Student: The target is a glutaredoxin-like protein from Clupeocephala, possibly a single domain of it: IQMFVLRTFRLSQAPATRLLRTVSTQTLPTLTLFTKDPCSLCDEAKEALDPLRHRFVLQPVDISLPENRTWFDRYKWDIPVFHLNGRFVMKHRVDLALLDKLLQEAETSNT

The starting minibinder is: DDDDDDDDLRELKRRIIYDFFNRAYYYYYRNLGGSAAADDDDDDDEATQALKRAFDAMAERLLAALD

Here is the predicted structure of the unmutated complex.
């Protein structure tokens, strides 16, 4: 039992250094924008993202498409809606401070 | 003959009306004290649900009047 615990400690410390380096250099998070055409609030929100555009991949999802009917029913009055790596972040307007914080957390996550 | 052009115009009017109402909805939602960080997956409170129902009804009524 004590030997198992000591072995687990050593393994946990070694991976942290590698994970930090891998996260910082390889993969940008995906920011999903739920939108439709036209959407004037969505256009304003896309412009507001400009200071941070290099820190994520923008993925638009058009909620008016037939295959996205569930998203339409959920978000039709809430667009623009933003998810970061599949998690809801904000709606209606961009909060750059919140997004900057969440991007920093994703970039420095060492688990 | 002209059915496709009429359908396209009606769809364009519908899309423009929804964009106008989407912006108006945001104004009223903010005035209720609504939060931009409040996820739809956390059930909307009763005031927000009533606002959404009111906007659904207004949009449908206006679209019917345009036909």
């Amino acid at each position: 039992i004590q030997m198992f615990v000591l072995r687990t400690f050593r393994l946990s410390q070694a991976p942290a250094t590698r994970l930090l380096r891998t996260v910082s250099t390889q993969t940008l998070p995906t920011l999903t924008l739920f939108t439709k055409d036209p959407c004037s609030l969505c256009d304003e929100a896309k412009e507001a993202l400009d200071p941070l555009r290099h820190r994520f991949v923008l993925q638009p999802v058009d909620i008016s498409l037939p295959e996205n009917r569930t998203w339409f029913d959920r978000y039709k009055w809430d667009i623009p809606v933003f998810h970061l790596n599949g998690r809801f972040v904000m709606k209606h307007r961009v909060d750059l401070a919140l997004l900057d914080k969440l991007l920093q957390e994703a970039e420095t996550s060492n688990t | 003959d002209d059915d496709d052009d009429d359908d396209d115009l009606r769809e364009l009017k519908r899309r423009i009306i929804y964009d106008f109402f989407n912006r108006a909805y945001y104004y009223y939602y903010r005035n209720l004290g609504g939060s931009a960080a409040a996820d739809d997956d956390d059930d909307d409170d009763e005031a927000t649900q009533a606002l959404k129902r009111a906007f659904d009804a207004m949009a449908e009524r206006l679209l019917a009047a345009l036909d």

Where do they meet?

Tutor: The structures and outcomes here all come from a structural model, so they are plausible predictions that no measurement has checked. The binder's first helix runs across the target's P38 to E44 stretch, W77 and H92. Its second helix also meets target W77, and the connecting loop lies along the target strand from F88 to K91.

Student: What does Y25->Q/D56->S do? Binder Y25 rests against target W77 and H92, while D56 forms a salt bridge with target K76 and a hydrogen bond with W77.

Tutor: It ranks far worse than the start. Both new residues still touch W77, but Q25 misses H92 and S56 loses the salt bridge. Binder K52 and F55 also slip off W77, so a looser enclosure of that ring may be responsible.

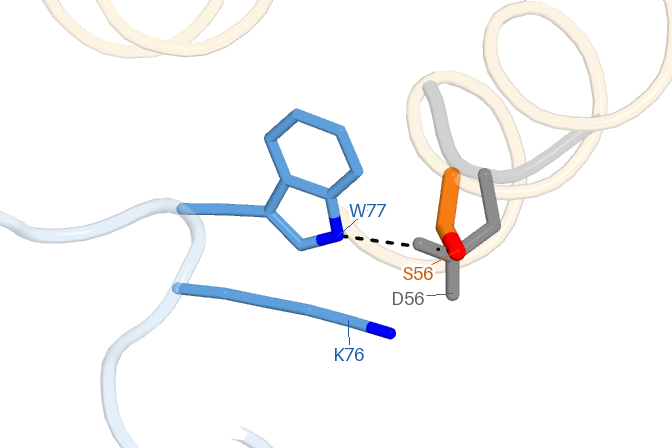
D56->S near target K76 and W77, with the old side chain gray, the new one orange and target residues blue. Each close-up shows one of several predicted models, with close polar atoms joined by dashes; the discussion ignores those that don't recur across predictions.

Student: And R15->K/R23->A? Binder R15 touches target P38. R23 hydrogen-bonds to target S40, lies against L41 and pairs with E44.

Tutor: Predicted affinity falls. K15 finds the backbone of target D37, but A23 makes no lasting contact. Alanine is probably too short to replace anything arginine supplies.

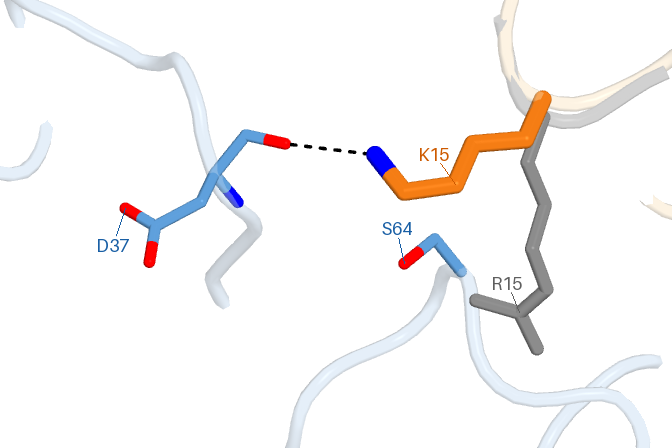
R15->K beside target D37 and S64, with the old binder overlaid on the new pose.

Student: In the binder loop, A36 and A38 both hydrogen-bond to target K91 through their backbones. What about A36->W/A38->M?

Tutor: The ranking hardly moves, so the start remains the best design so far. M38 reaches target L98 and L102, while W36 only grazes V89. The new hydrophobic contact may just offset the lost hydrogen bonds.

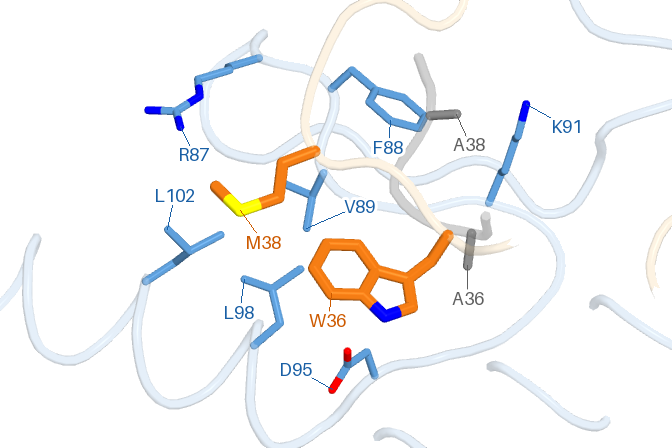
A36->W/A38->M with target residues including V89, K91, L98 and L102.

Student: How does Y25->K/S35->Q fare? It replaces the binder's ring against target W77 and H92, and a serine that brushes K91.

Tutor: The predicted effect is strongly negative. The mutant has no reliable placement, so its contacts cannot be read. Putting a charge between two target rings is a plausible cause.

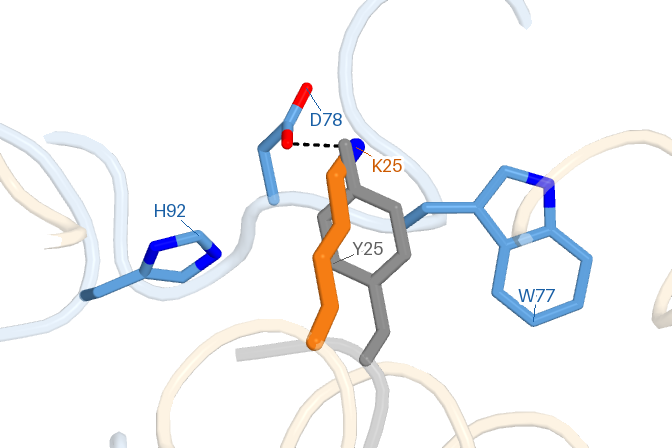
Y25->K with target W77, D78 and H92.

Student: What about R23->L/D56->L, at the binder residues that pair with target E44 and K76?

Tutor: This ranks far worse, and the model cannot settle on a bound arrangement. Leucine's side chain offers neither charge nor hydrogen bonds, which likely suits these polar partners poorly.

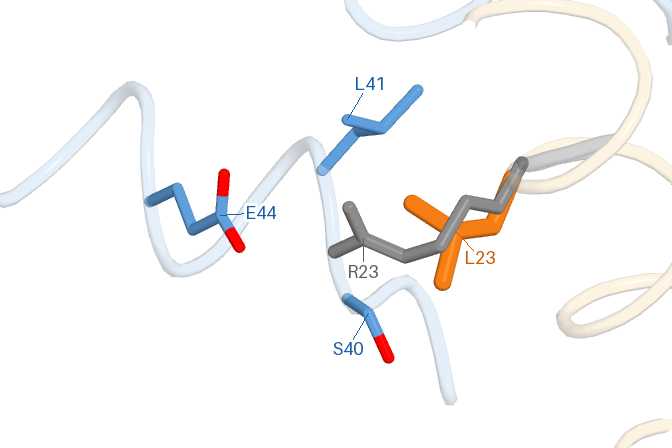
R23->L with target S40, L41 and E44.

Student: Y25->L/S35->E again changes the binder's contact with target W77 and H92 and its light touch on K91. What happens?

Tutor: Predicted affinity falls sharply. L25 keeps W77 but loses H92. E35 gains a salt bridge with target R93, yet the loop's backbone bonds to K91 disappear, as does a bond from binder D19 to target S40. Either the missing ring or a shifted loop could be at fault.

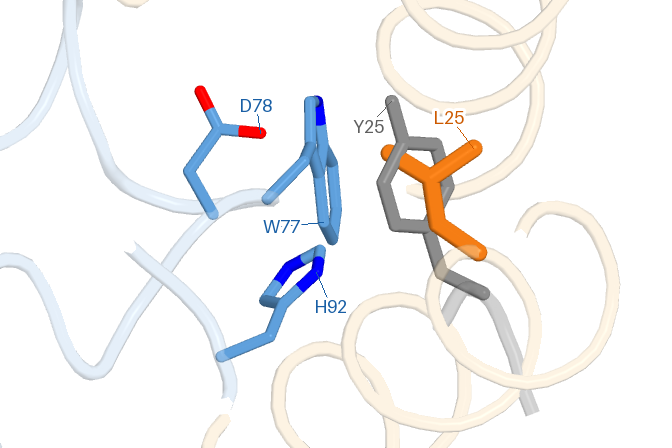
Y25->L with target W77, D78 and H92.

Student: And R15->K/A38->G, where the binder's arginine touches target P38 and its alanine bonds to K91?

Tutor: It comes out about level and is not kept. K15 retains P38. G38 loses its bond, but binder D44 pairs with K91, perhaps compensating. Since lysine seems tolerated at 15, R23->A is the likelier cause of the earlier decline.

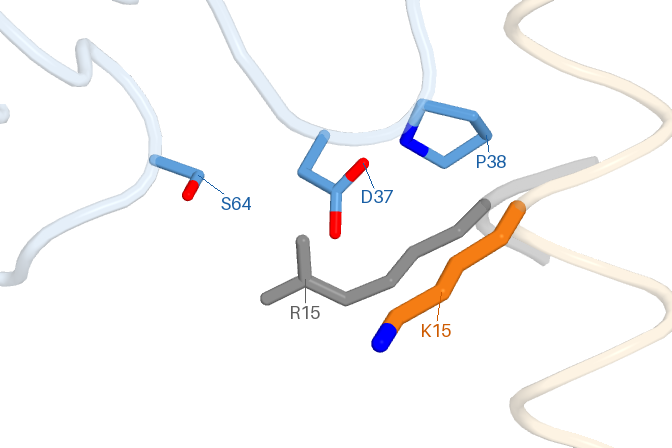
R15->K with target D37, P38 and S64.

Student: What of R23->Y/Y25->M? Between them, the original binder residues contact target S40, L41, E44, W77 and H92.

Tutor: The mutant ranks worse. Y23 keeps only L41, and M25 only W77. Bulk apparently preserves some packing without replacing arginine's polar bonds or the reach of the ring at 25.

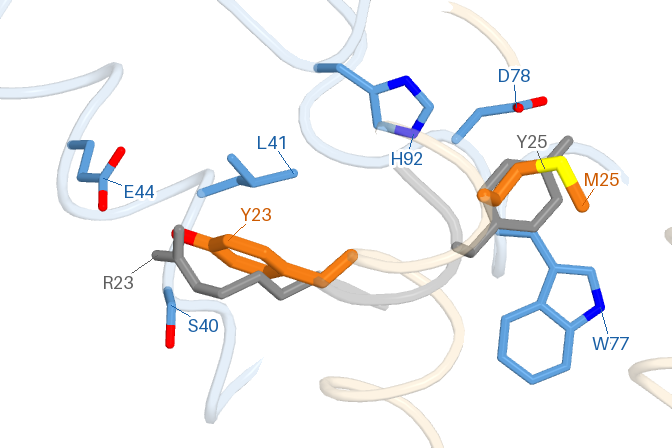
R23->Y/Y25->M with target S40, L41, E44, W77, D78 and H92.

Student: How about S35->R/D67->Q? Binder S35 just skims target K91, and D67 has no stable partner on the target.

Tutor: The predicted effect is positive, making this the best design so far. R35 still only skims K91, Q67 stays free, and some loop contacts vanish, so the contacts don't explain the gain.

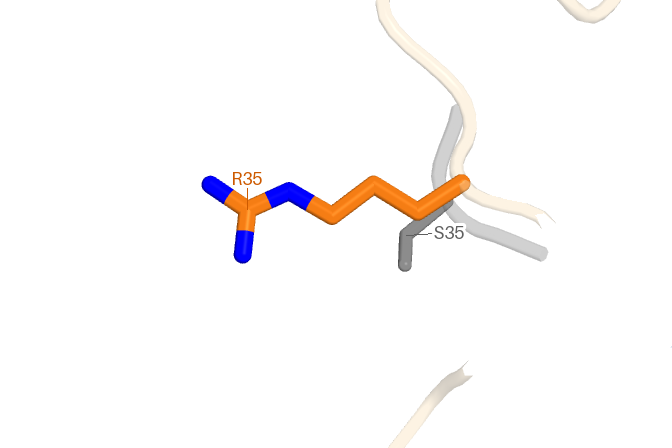
S35->R, with no target residue near enough to draw.

Student: Building on that, what does Y26->R/A37->L do? Binder Y26 lies against target L41, H92 and R93, while A37 lightly touches V89, M90 and L98.

Tutor: Predicted affinity falls. R26 keeps L41 and H92 and bonds to the H92 backbone, but sits near the positive R93, which probably repels it. L37 meets target D95, and binder Y25 loses H92, so repulsion may be only part of the cause.

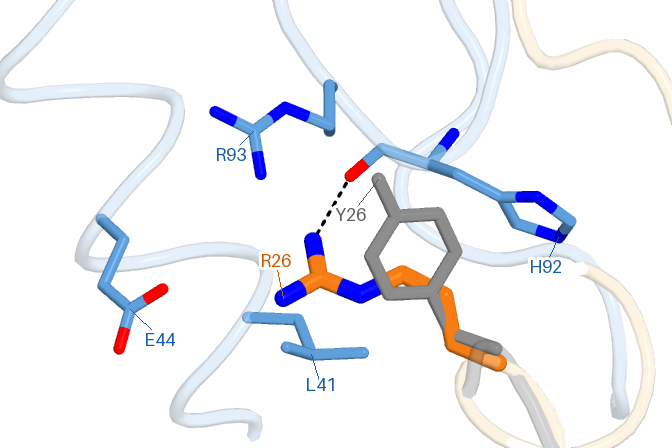
Y26->R with target L41, E44, H92 and R93.

Student: And D19->N/N22->L? Binder D19 nestles against target P38, C39 and S40, bonding to the serine's backbone and side chain. N22 bonds to the backbone of target W77 and I79.

Tutor: It ranks far worse, with no dependable pose. Aspartate suits the exposed backbone NH groups at the start of a helix, where S40 sits, and asparagine may serve less well. Leucine cannot make N22's side-chain bonds. Either loss could matter.

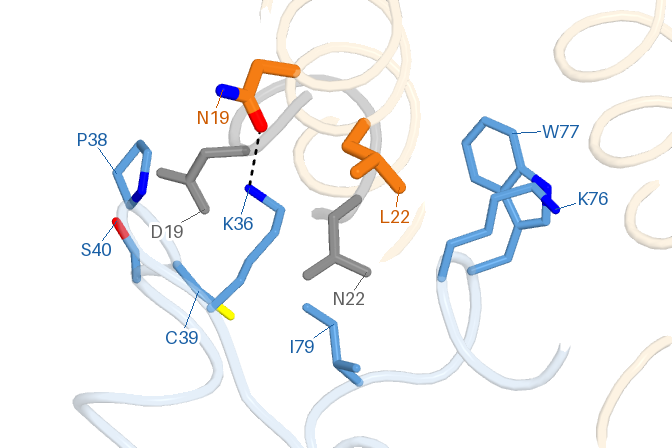
D19->N/N22->L with target residues including P38, C39, S40, W77 and I79.

Student: What about F21->L/A36->V? Binder F21 touches target W77, and A36 has a backbone bond to K91.

Tutor: Predicted affinity rises, and both mutations carry forward. L21 still meets W77, while V36 keeps the bond and adds contact with target R93, although binder Y29 loses K91. The extra packing may help, or leucine may fit better beside W77.

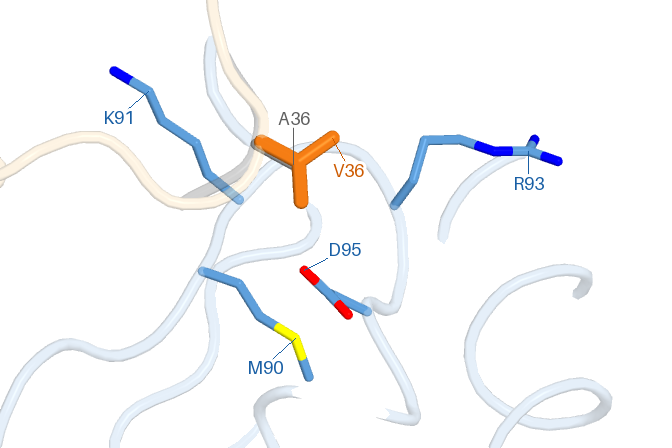
A36->V with target M90, K91, R93 and D95.

Student: How does Y25->F/D41->P fare? Binder Y25 sits against target W77 and H92. D41 pairs with target R74, bonds to Y75 and touches F88.

Tutor: It ranks better and becomes the best design so far. F25 holds both rings, so the hydroxyl looks dispensable. P41 settles against target Y75, D78, F88 and K91. Binder Y29 regains K91, and the backbone-to-backbone bond moves from V36 to A37. Proline plausibly fills this patch and stiffens the loop, though neither mutation can take sole credit.

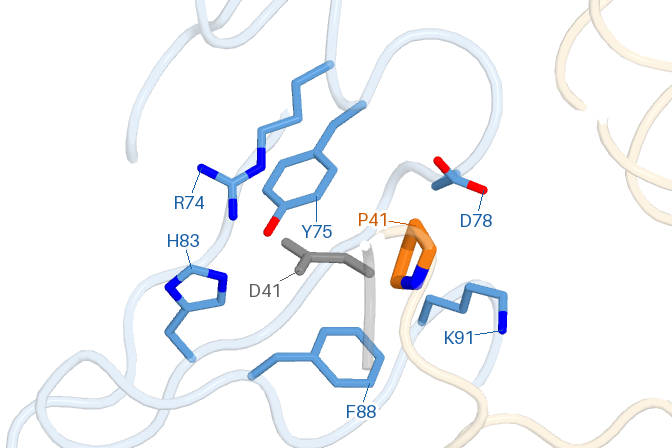
D41->P with target R74, Y75, D78, H83, F88 and K91.

Student: And R14->A/R15->D? Binder R14 grazes target F72, while R15 now touches P38 and bonds to the D37 backbone.

Tutor: The predicted effect is negative. A14 has no lasting contact, and D15 keeps P38 but loses the bond. A short acidic side chain probably suits the neighborhood of D37 poorly.

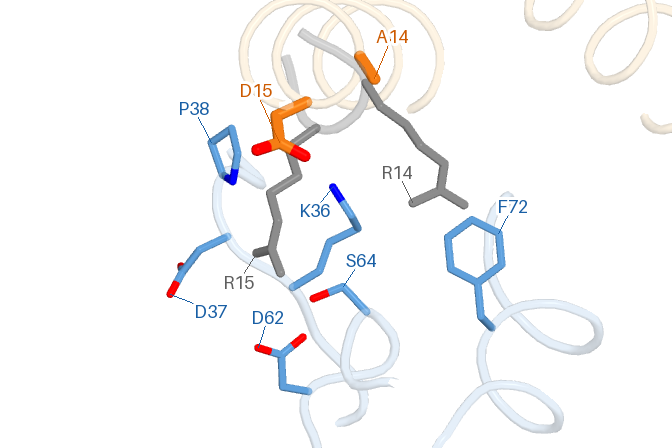
R14->A/R15->D with target residues including D37, P38 and F72.

Student: What does R23->H/D56->W do? Binder R23 engages target S40, L41 and E44, and D56 engages K76 and W77.

Tutor: Predicted affinity falls steeply. H23 still touches S40 and L41, and W56 lies against K76, but their predecessors' salt bridges and hydrogen bonds are gone. Packing alone again seems a poor substitute.

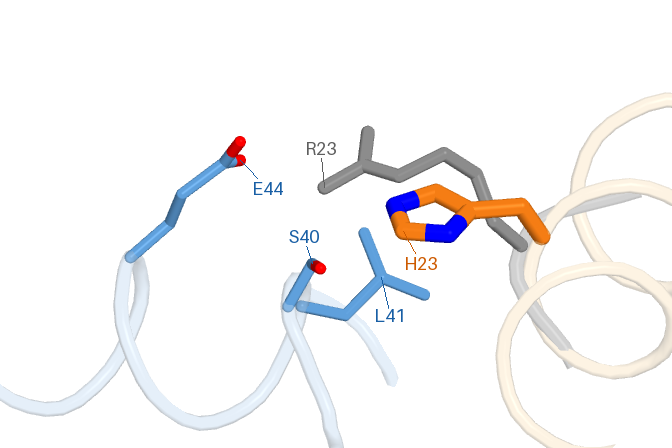
R23->H with target S40, L41 and E44.

Student: What about A37->M/K52->I? Binder A37 bonds to the backbone of target K91, while K52 lies along W77 and pairs with D78.

Tutor: That mutant ranks worse. M37 reaches target L98, and the backbone bond returns to binder V36. I52 scarcely meets W77 and cannot pair with D78, a likely cost, though binder P41 also loses K91.

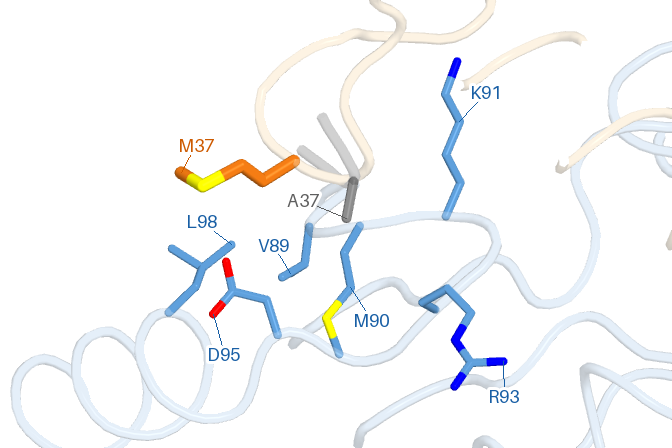
A37->M with target residues including K91, R93 and L98.

Student: Which design is best overall?

Tutor: The one carrying F21->L/Y25->F/S35->R/A36->V/D41->P/D67->Q. It ranks far better than the start, and its interface is confidently predicted: DDDDDDDDLRELKRRIIYDFLNRAFYYYYRNLGGRVAADDPDDDDEATQALKRAFDAMAERLLAALQ

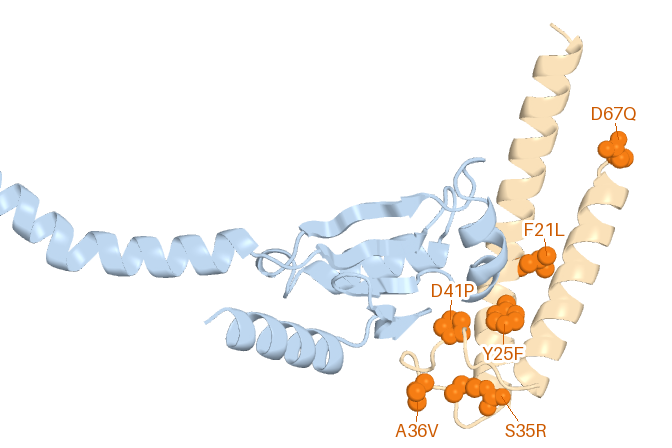
The whole final complex, with the target pale blue, the binder pale orange and side chains that differ from the start as orange spheres.

Student: So what does this target want from a binder?

Tutor: The mutations come in pairs, so preferences at single positions are inferences. The predictions favor surrounding target W77 with binder Y18, L21, F25, F55, A59 and the long side chain of K52. At 25 they favor an aromatic ring that also reaches target H92: mutants with glutamine, lysine, leucine or methionine there all rank lower.

Around that core, they favor matched polar groups: binder D19 with target S40, N22 with the I79 backbone, R23 with E44, K52 with D78, and D56 with K76. The case for D56 is less certain, since it only changes alongside 23 or 25. Binder position 15 appears to suit arginine or lysine, and 26 suits tyrosine. In the loop, the favored design keeps backbone bonds to target K91, with compact valine at 36 and proline at 41.

The predictions argue against trading those polar pairs for bulk, or placing positive charge beside target R93 or negative charge beside D37. Large hydrophobic side chains at binder positions 36 to 38 show no predicted benefit.